# Designing a nanobody against a DUF6314 protein

The target is a DUF6314 domain-containing protein from Rhodobacterales, possibly shown here as a single domain: MPQLNDFTGHWTLSRQILQANGPEGRFTGQAVFTPEGAGLRYHEAGQLVLAGEAAMRAERDYLWQAEGGQIVVRFEDGRDFHRFDPRLAEAAHWCDPDDYRVRYDFARWPDWSSEWRVTGPRKDYVMISRYTRG

The starting binder is a 122-residue nanobody: QVQLVESGGGSVQAGGSLRLSCAASGSIFDIYLQGWYRQAPGKQRELVAAISHTRGKFYADFVKGRFTISRDNAKNTVYLQMNSLKPEDTAVYYCKAPPQYNTREYGPDQYWGQGTQVTVSS

Backbone model:
Amino acid sequence: MPQLNDFTGHWTLSRQILQANGPEGRFTGQAVFTPEGAGLRYHEAGQLVLAGEAAMRAERDYLWQAEGGQIVVRFEDGRDFHRFDPRLAEAAHWCDPDDYRVRYDFARWPDWSSEWRVTGPRKDYVMISRYTRG
Amino acid sequence: QVQLVESGGGSVQAGGSLRLSCAASGSIFDIYLQGWYRQAPGKQRELVAAISHTRGKFYADFVKGRFTISRDNAKNTVYLQMNSLKPEDTAVYYCKAPPQYNTREYGPDQYWGQGTQVTVSS
Repeated sequence: MPQLNDFTGHWTLSRQILQANGPEGRFTGQAVFTPEGAGLRYHEAGQLVLAGEAAMRAERDYLWQAEGGQIVVRFEDGRDFHRFDPRLAEAAHWCDPDDYRVRYDFARWPDWSSEWRVTGPRKDYVMISRYTRG
Repeated sequence: QVQLVESGGGSVQAGGSLRLSCAASGSIFDIYLQGWYRQAPGKQRELVAAISHTRGKFYADFVKGRFTISRDNAKNTVYLQMNSLKPEDTAVYYCKAPPQYNTREYGPDQYWGQGTQVTVSS
């Protein structure tokens, strides 16, 4: 099972976005974990293409920190997003009125993936991200 | 209902910077991705940038790294920092919610601000 510092470095990132009633999306790009404070800054950037629409540049940032046996993920302003135990690899985040649930898969480390399932009054989608070294 | 108030527009010389703000008020629980669009005279509105509540940031290709979108959820405010401005950035800038990526976004449930003028002189 990976520990926080095992994520450090560069990753090729591929993502599918499957919406219940909307265009499919595909993202391709890079993710980078770099040391920041007591943890890591996660930065991803690349191109998002929704079916039938022009490509967009997309990016996001999070802060990852170890706390006990868990990894804590925070937004770039320090507010909590979610936390997970790498051995269990599941978490939830409530953002009223939406429910965000994630499952991580580290079984083929250093290749790993995440699956977000998001449901709410205006949202119903699944986001699958696959990471490989480099 | 939901009101979106833009501010921060104005006139600036090419190469200059402006920071736009979009504050959401009223019942805002349906607004989770906010975006900026712009419209120059005689042209259609076009997406400039959008940000989700999970801080995914999305930019049109013409932005080319010059603009940065950010969000303060405690204030229900989205910011657009515009650097290295060019005369072709001259337009009325509109804040919009809900997001274009929300699958339940059918029909007229879109909220637009009244717009803020940005003028970039050479």

The site consists of target strands and their neighbouring loops. Binder CDR2 makes most of the starting contacts, with residues 57 and 59 pairing backbone to backbone with target Glu59 and Arg57. Nearby, the target presents hydrophobic side chains (Leu48, Phe75, Phe81) among charged ones (Arg60, Glu76, Asp77). In CDR3, binder Tyr106 reaches target Asn21.

Numbering is sequential along each chain, with no antibody scheme, and every edit is to the binder. All structures and outcomes here are computed, not measured. The starting design is the first running best.

## Trial 1: Gly56His and Arg104Leu

These edits are predicted to weaken binding greatly. Gly56 in CDR2 only grazes target Glu59 and Arg60, and Arg104 in CDR3 has no stable partner. The variant cannot be placed reliably on the target, and those sparse starting contacts do not explain why.

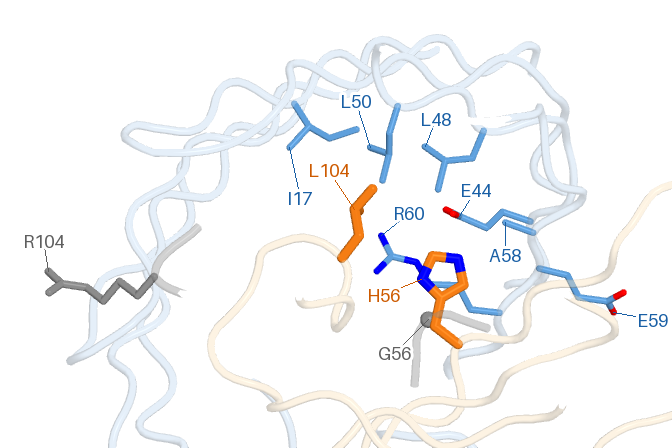
Gly56His and Arg104Leu with target Leu48, Leu50, Glu59 and Arg60, with old side chains gray, new ones orange and target residues blue. In every panel, a dashed line is a polar contact in that particular model; only those that persist from model to model count as bonds in the text.

## Trial 2: Tyr59Trp and Asp109Ser

The modelled interaction gets much weaker, and no dependable complex emerges. Tyr59 pairs with the backbone of target Arg57 and rests against target Glu59, whereas Asp109 in CDR3 makes no lasting contact. The larger tryptophan ring may disturb the pairing, although either edit could be responsible.

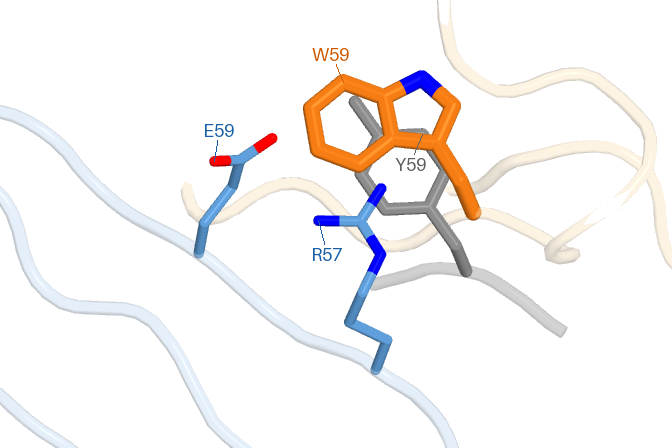
Tyr59Trp beside target Arg57 and Glu59.

## Trial 3: Lys57His and Tyr59Asp

This pair is expected to reduce affinity sharply, leaving the binder's position uncertain. Both original residues pair with the target backbone, and Lys57 also forms a salt bridge with target Glu76. Histidine, shorter and mostly neutral, is a poor substitute in that bridge, while aspartate could be repelled by target Glu59.

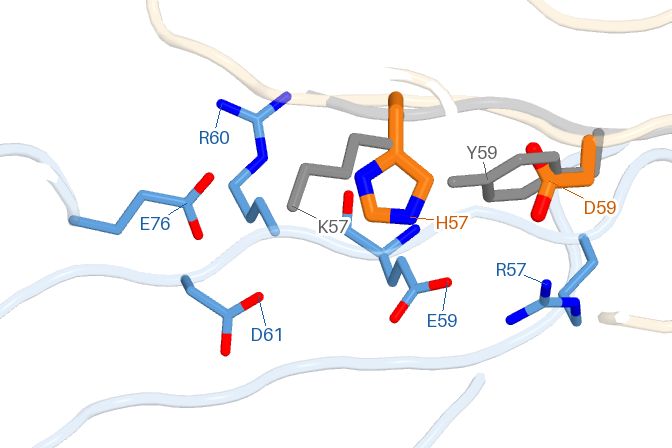
Lys57His and Tyr59Asp laid onto the earlier pose, with target Arg57, Glu59 and Glu76.

## Trial 4: Gln100Thr and Tyr101Gly

Predicted binding is essentially unchanged. Neither original CDR3 residue holds a steady contact. The binder shifts, but Thr100 only brushes target Arg122 and Gly101 only brushes target Lys123. The starting design remains the running best.

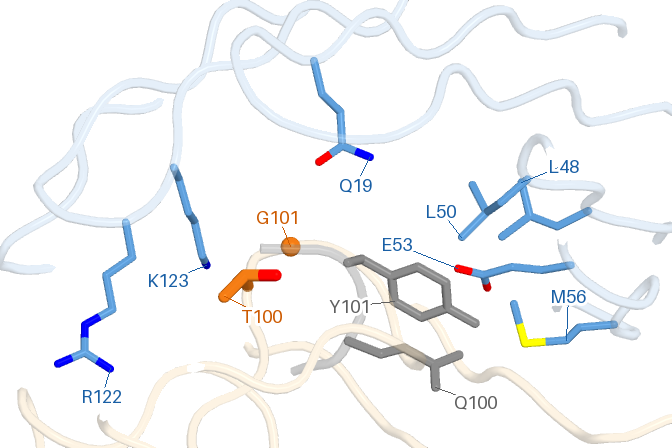
Gln100Thr and Tyr101Gly with target Met56, Arg122 and Lys123.

## Trial 5: Tyr32Lys and Tyr59Asn

The edits are predicted to weaken binding severely, and no convincing pose is found. Tyr32 in CDR1 has no consistent contact to lose, but asparagine at 59 removes the ring that lies against target Glu59. Suspicion falls on position 59 again, though the added lysine may contribute.

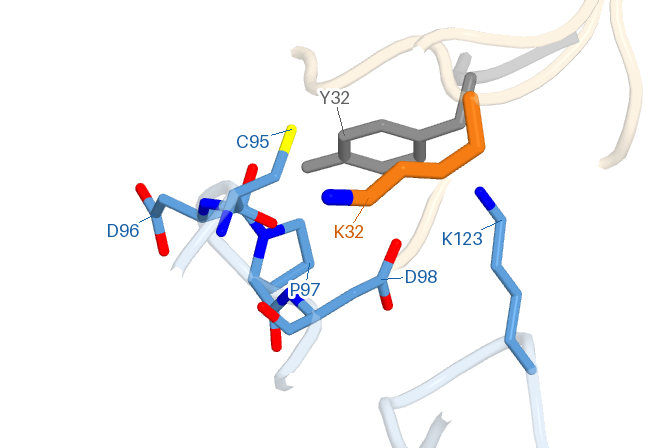
Tyr32Lys laid onto the earlier pose, with target Asp96, Asp98 and Lys123.

## Trial 6: His53Asp and Asn102Leu

The modelled interaction gets stronger. His53 in CDR2 lies against target Cys95. In the shifted pose, Asp53 instead forms a hydrogen bond with target Tyr100 and a salt bridge with target Lys123, at the cost of approaching the like charge of target Asp98.

In CDR3, Leu102 settles against target Leu48, Leu50 and Met56, a hydrophobic patch that the polar Asn102 does not engage. Binder Arg104 also gains contact with target Asn21. Either edit could account for the gain, and both enter the running best.

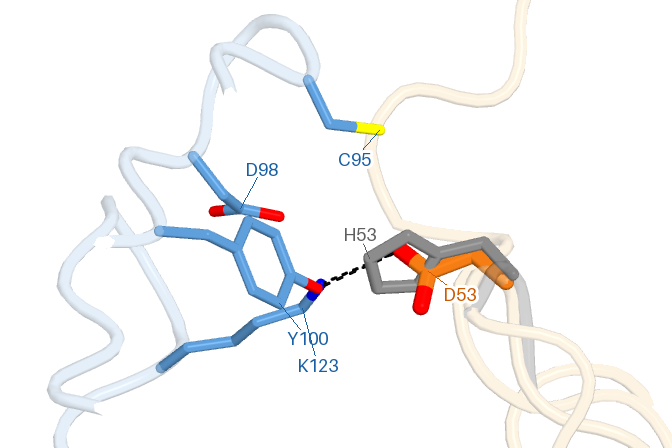
His53Asp with target Cys95, Asp98, Tyr100 and Lys123.

## Trial 7: Ser52Thr and Gly56Phe

Expected affinity stays about the same. Thr52 loses the serine's faint contact with target Arg60, while Phe56 rests on that arginine. An aromatic ring is a reasonable partner for arginine and is accommodated here, but the pair brings no net benefit and is not kept.

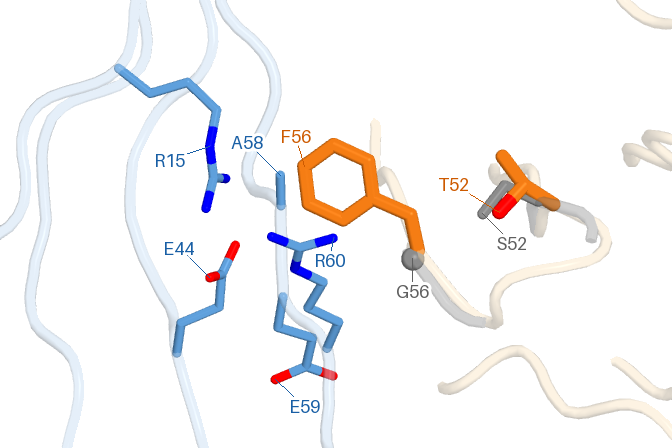
Ser52Thr and Gly56Phe near target Glu59 and Arg60.

## Trial 8: Gly56Leu and Thr103Asp

This combination is expected to reduce affinity. Leu56 contacts target Arg60, and binder Leu47 gains contact with target Met56. However, Asp103 loses the threonine's light touch on target Gln19, and binder Arg104 leaves target Asn21. A loosened CDR3 may outweigh the gains, or leucine may suit position 56 poorly.

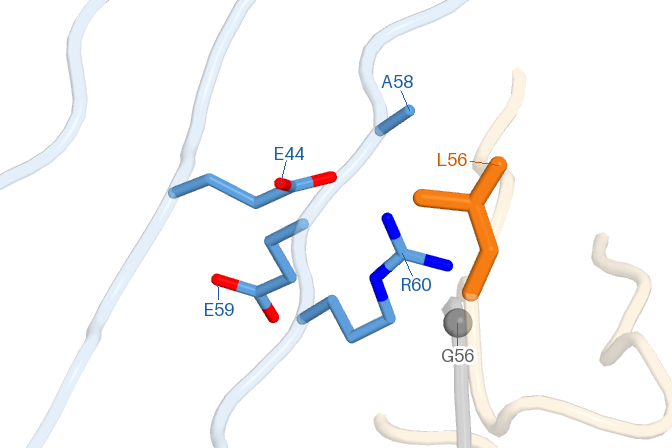
Gly56Leu near target Ala58, Glu59 and Arg60.

## Trial 9: Tyr32Ser and Arg55Ala

These edits are predicted to strengthen binding. In the running best, Arg55 in CDR2 lies against target Phe75 and forms a salt bridge with target Asp77, but it also sits near the positive target Arg79. Ala55 keeps the Phe75 contact and sheds both charge interactions, so relief of repulsion may outweigh the lost bridge.

Position 32 merely trades a glancing contact with target Arg122 for one with target Lys123. Its contribution cannot be separated out, and both edits are carried forward.

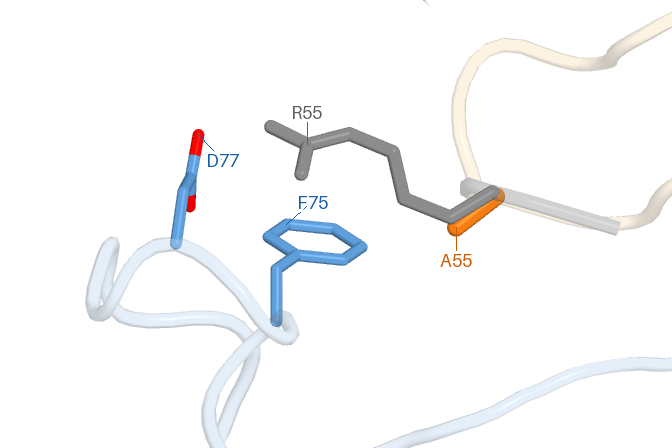
Arg55Ala beside target Phe75 and Asp77.

## Trial 10: Ile31Glu and Thr54Glu

The modelled interaction holds roughly level. Position 31 in CDR1 has no steady contact either way. As the pose shifts, Glu54 keeps the threonine's backbone hydrogen bond to target Tyr62 and its packing against target Tyr100. It adds hydrogen bonds to target Tyr100 and Tyr125 but leaves target Phe81. The cost of partly burying a charge may cancel the new bonds. Neither edit is kept.

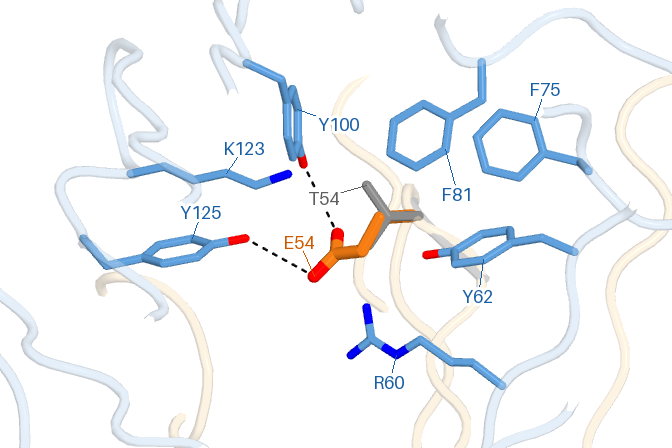
Thr54Glu among target Tyr62, Phe81, Tyr100 and Tyr125.

## Trial 11: Phe29Val and Ser32Asp

Little change in affinity is expected. Val29 in CDR1 loses the phenylalanine's slight contact with target Asp96 and Pro97. Asp32 forms a salt bridge with target Lys123, and binder Thr54 gains a hydrogen bond to target Arg60. The new bridge may add little because binder Asp53 already pairs with that lysine. The running best stands.

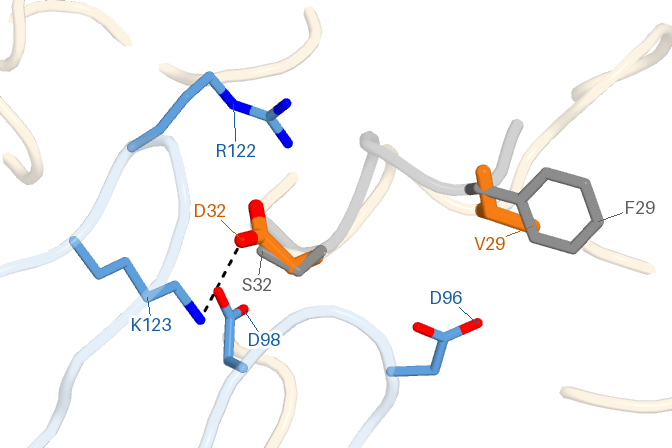
Phe29Val and Ser32Asp with target Asp96, Arg122 and Lys123.

## Trial 12: Asp30Ser and Glu105Asp

Predicted binding scarcely moves. Asp30 in CDR1 lies against target Arg122, whereas Ser30 meets target Pro97. The shorter Asp105 in CDR3 loses the glutamate's contacts with target Arg122 and Lys123. Those contacts appear dispensable, but the edits offer no advantage and are dropped.

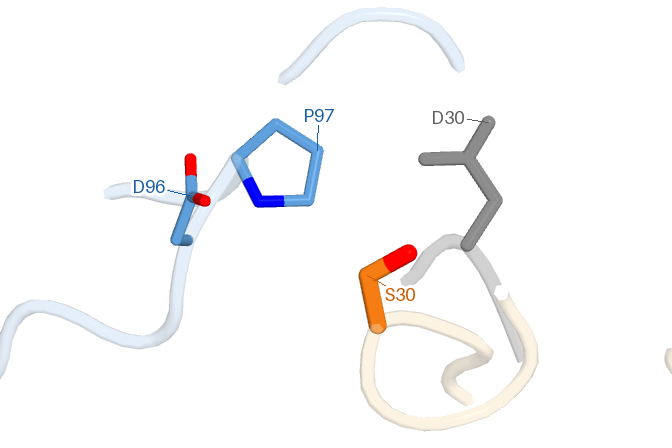
Asp30Ser near target Asp96 and Pro97, with the old binder laid onto the new pose.

## Trial 13: Lys57Asp and Tyr59Phe

The modelled interaction gets far weaker, with no trustworthy placement of the binder. Aspartate replaces the lysine that bridges to target Glu76, putting a negative charge where it would probably be repelled. Phenylalanine removes only the hydroxyl of Tyr59. Charge reversal is the more obvious explanation, but the pair cannot show whether the hydroxyl matters.

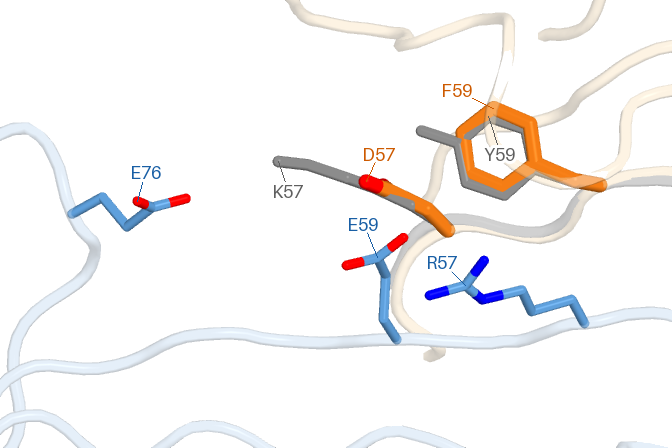
Lys57Asp and Tyr59Phe laid onto the earlier pose, with target Arg57, Glu59 and Glu76.

## Trial 14: Phe58Ile and Tyr101Gln

Expected affinity is about level with the running best, which is retained. Phe58 in CDR2 covers target Leu48 and Ala58, while Ile58 covers target Met56 and Ala58, suggesting that either hydrophobic shape serves. Tyr101 now lies against target Glu53 and Met56. Gln101 gives up those contacts and only skims target Arg122, at no evident net cost.

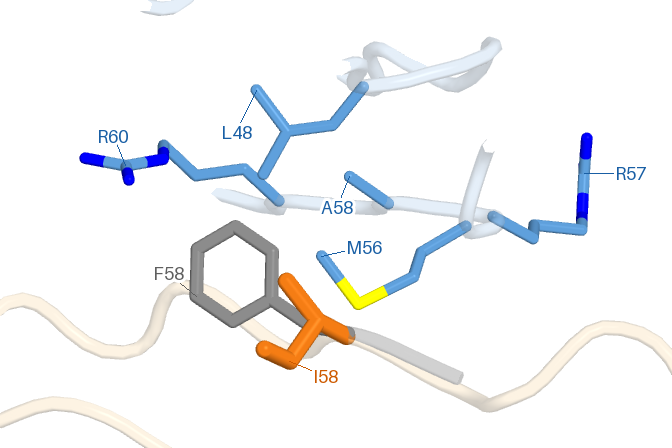
Phe58Ile with target Leu48, Met56 and Ala58.

## Trial 15: Thr54Val and Tyr106Phe

The modelled interaction is much as before. Valine, similar in shape to threonine, keeps the backbone hydrogen bond to target Tyr62 and the packing against target Phe81 and Tyr100, so the hydroxyl seems unnecessary. Tyr106 only grazes target Pro121, Arg122 and Lys123, while Phe106 rests on target Asn21 and Arg122. Neither edit is adopted.

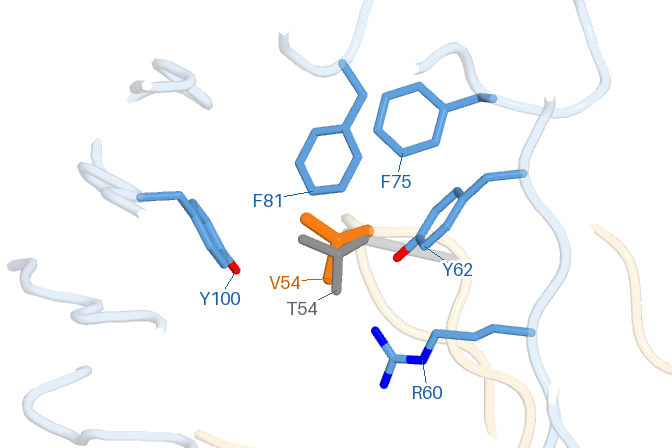
Thr54Val with target Tyr62, Phe81 and Tyr100.

## Trial 16: Asp53Asn and Glu105Asn

Predicted binding again shows no real change. Asn53 keeps the hydrogen bond to target Tyr100 but loses both the attraction to target Lys123 and the repulsion from target Asp98, which may roughly cancel. Asn105 loses the contacts with target Arg122 and Lys123. The running best stays in place.

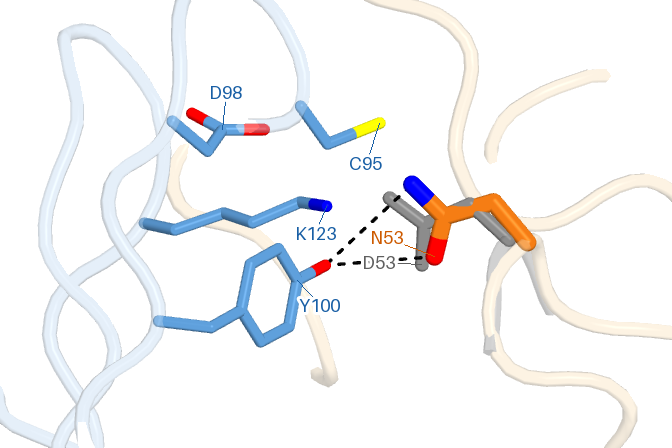
Asp53Asn with target Asp98, Tyr100 and Lys123.

## Trial 17: Gly56Leu and Tyr101Gly

The pair is predicted to weaken binding. Leu56 again contacts target Arg60, and Gly101 loses the tyrosine's packing on target Glu53 and Met56. Binder Thr54 gains a hydrogen bond to target Arg60 but leaves target Phe81, and binder Ala55 leaves target Phe75.

Leucine at 56 may displace CDR2, though size alone is no explanation, since phenylalanine is tolerated in trial 7. Glycine at 101 could also loosen CDR3 in this pose, despite being tolerated in the starting design.

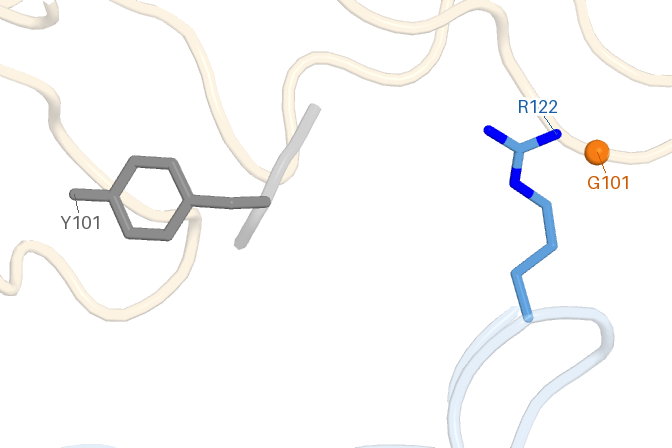
Tyr101Gly near target Arg122, with the old binder laid onto the new pose.

## The final design

The overall best comes from trial 9 and carries Tyr32Ser, His53Asp, Arg55Ala and Asn102Leu. Its interface is modelled with confidence, and it is predicted to bind far more strongly than the starting design.

Its sequence is: QVQLVESGGGSVQAGGSLRLSCAASGSIFDISLQGWYRQAPGKQRELVAAISDTAGKFYADFVKGRFTISRDNAKNTVYLQMNSLKPEDTAVYYCKAPPQYLTREYGPDQYWGQGTQVTVSS

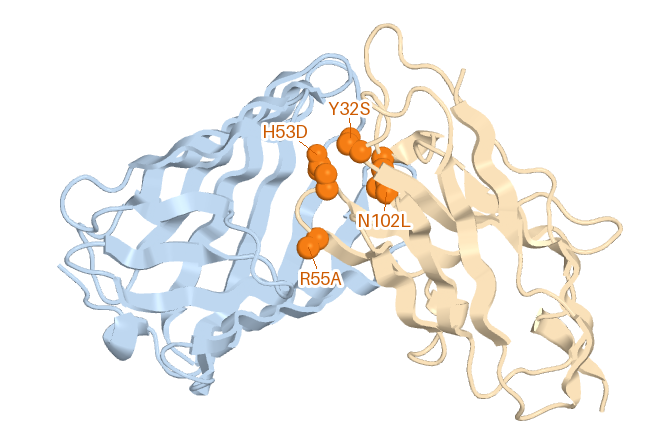
The whole final complex, with the target pale blue, the binder pale orange and side chains that differ from the start as orange spheres.

## What this target wants from a binder

The predictions favor an interface built on CDR2. Keep binder Lys57 and Tyr59, which pair with the target backbone, with the lysine also bridging to target Glu76. Every variant altering either loses a reliable pose, although each carries two edits.

Around these, the predictions favor a hydrogen-bonding Asp or Asn at 53 facing target Tyr100, a small, uncharged Ala at 55 against target Phe75, and a hydrophobic Phe or Ile at 58 over target Ala58. Position 54 accepts Thr, Val or Glu, each preserving the backbone bond to target Tyr62.

Outside CDR2, binder Asp30 and Glu105 meet target Arg122, Tyr101 covers target Glu53 and Met56, and Arg104 hydrogen-bonds to the backbone of target Asn21. Positions 30, 101 and 105 each tolerate some substitution. Ser32 and Leu102 are worth keeping because they arrive with the predicted gains, but neither is tested alone, and the leucine's hydrophobic contacts from trial 6 are not among the final model's main contacts.

The predictions argue against a negative charge at 57, replacing Tyr59, and Leu or possibly His in place of Gly56. Arginine at 55, near target Arg79, also appears less suitable. On this surface of mixed charges, judge any salt bridge together with the like charges beside it.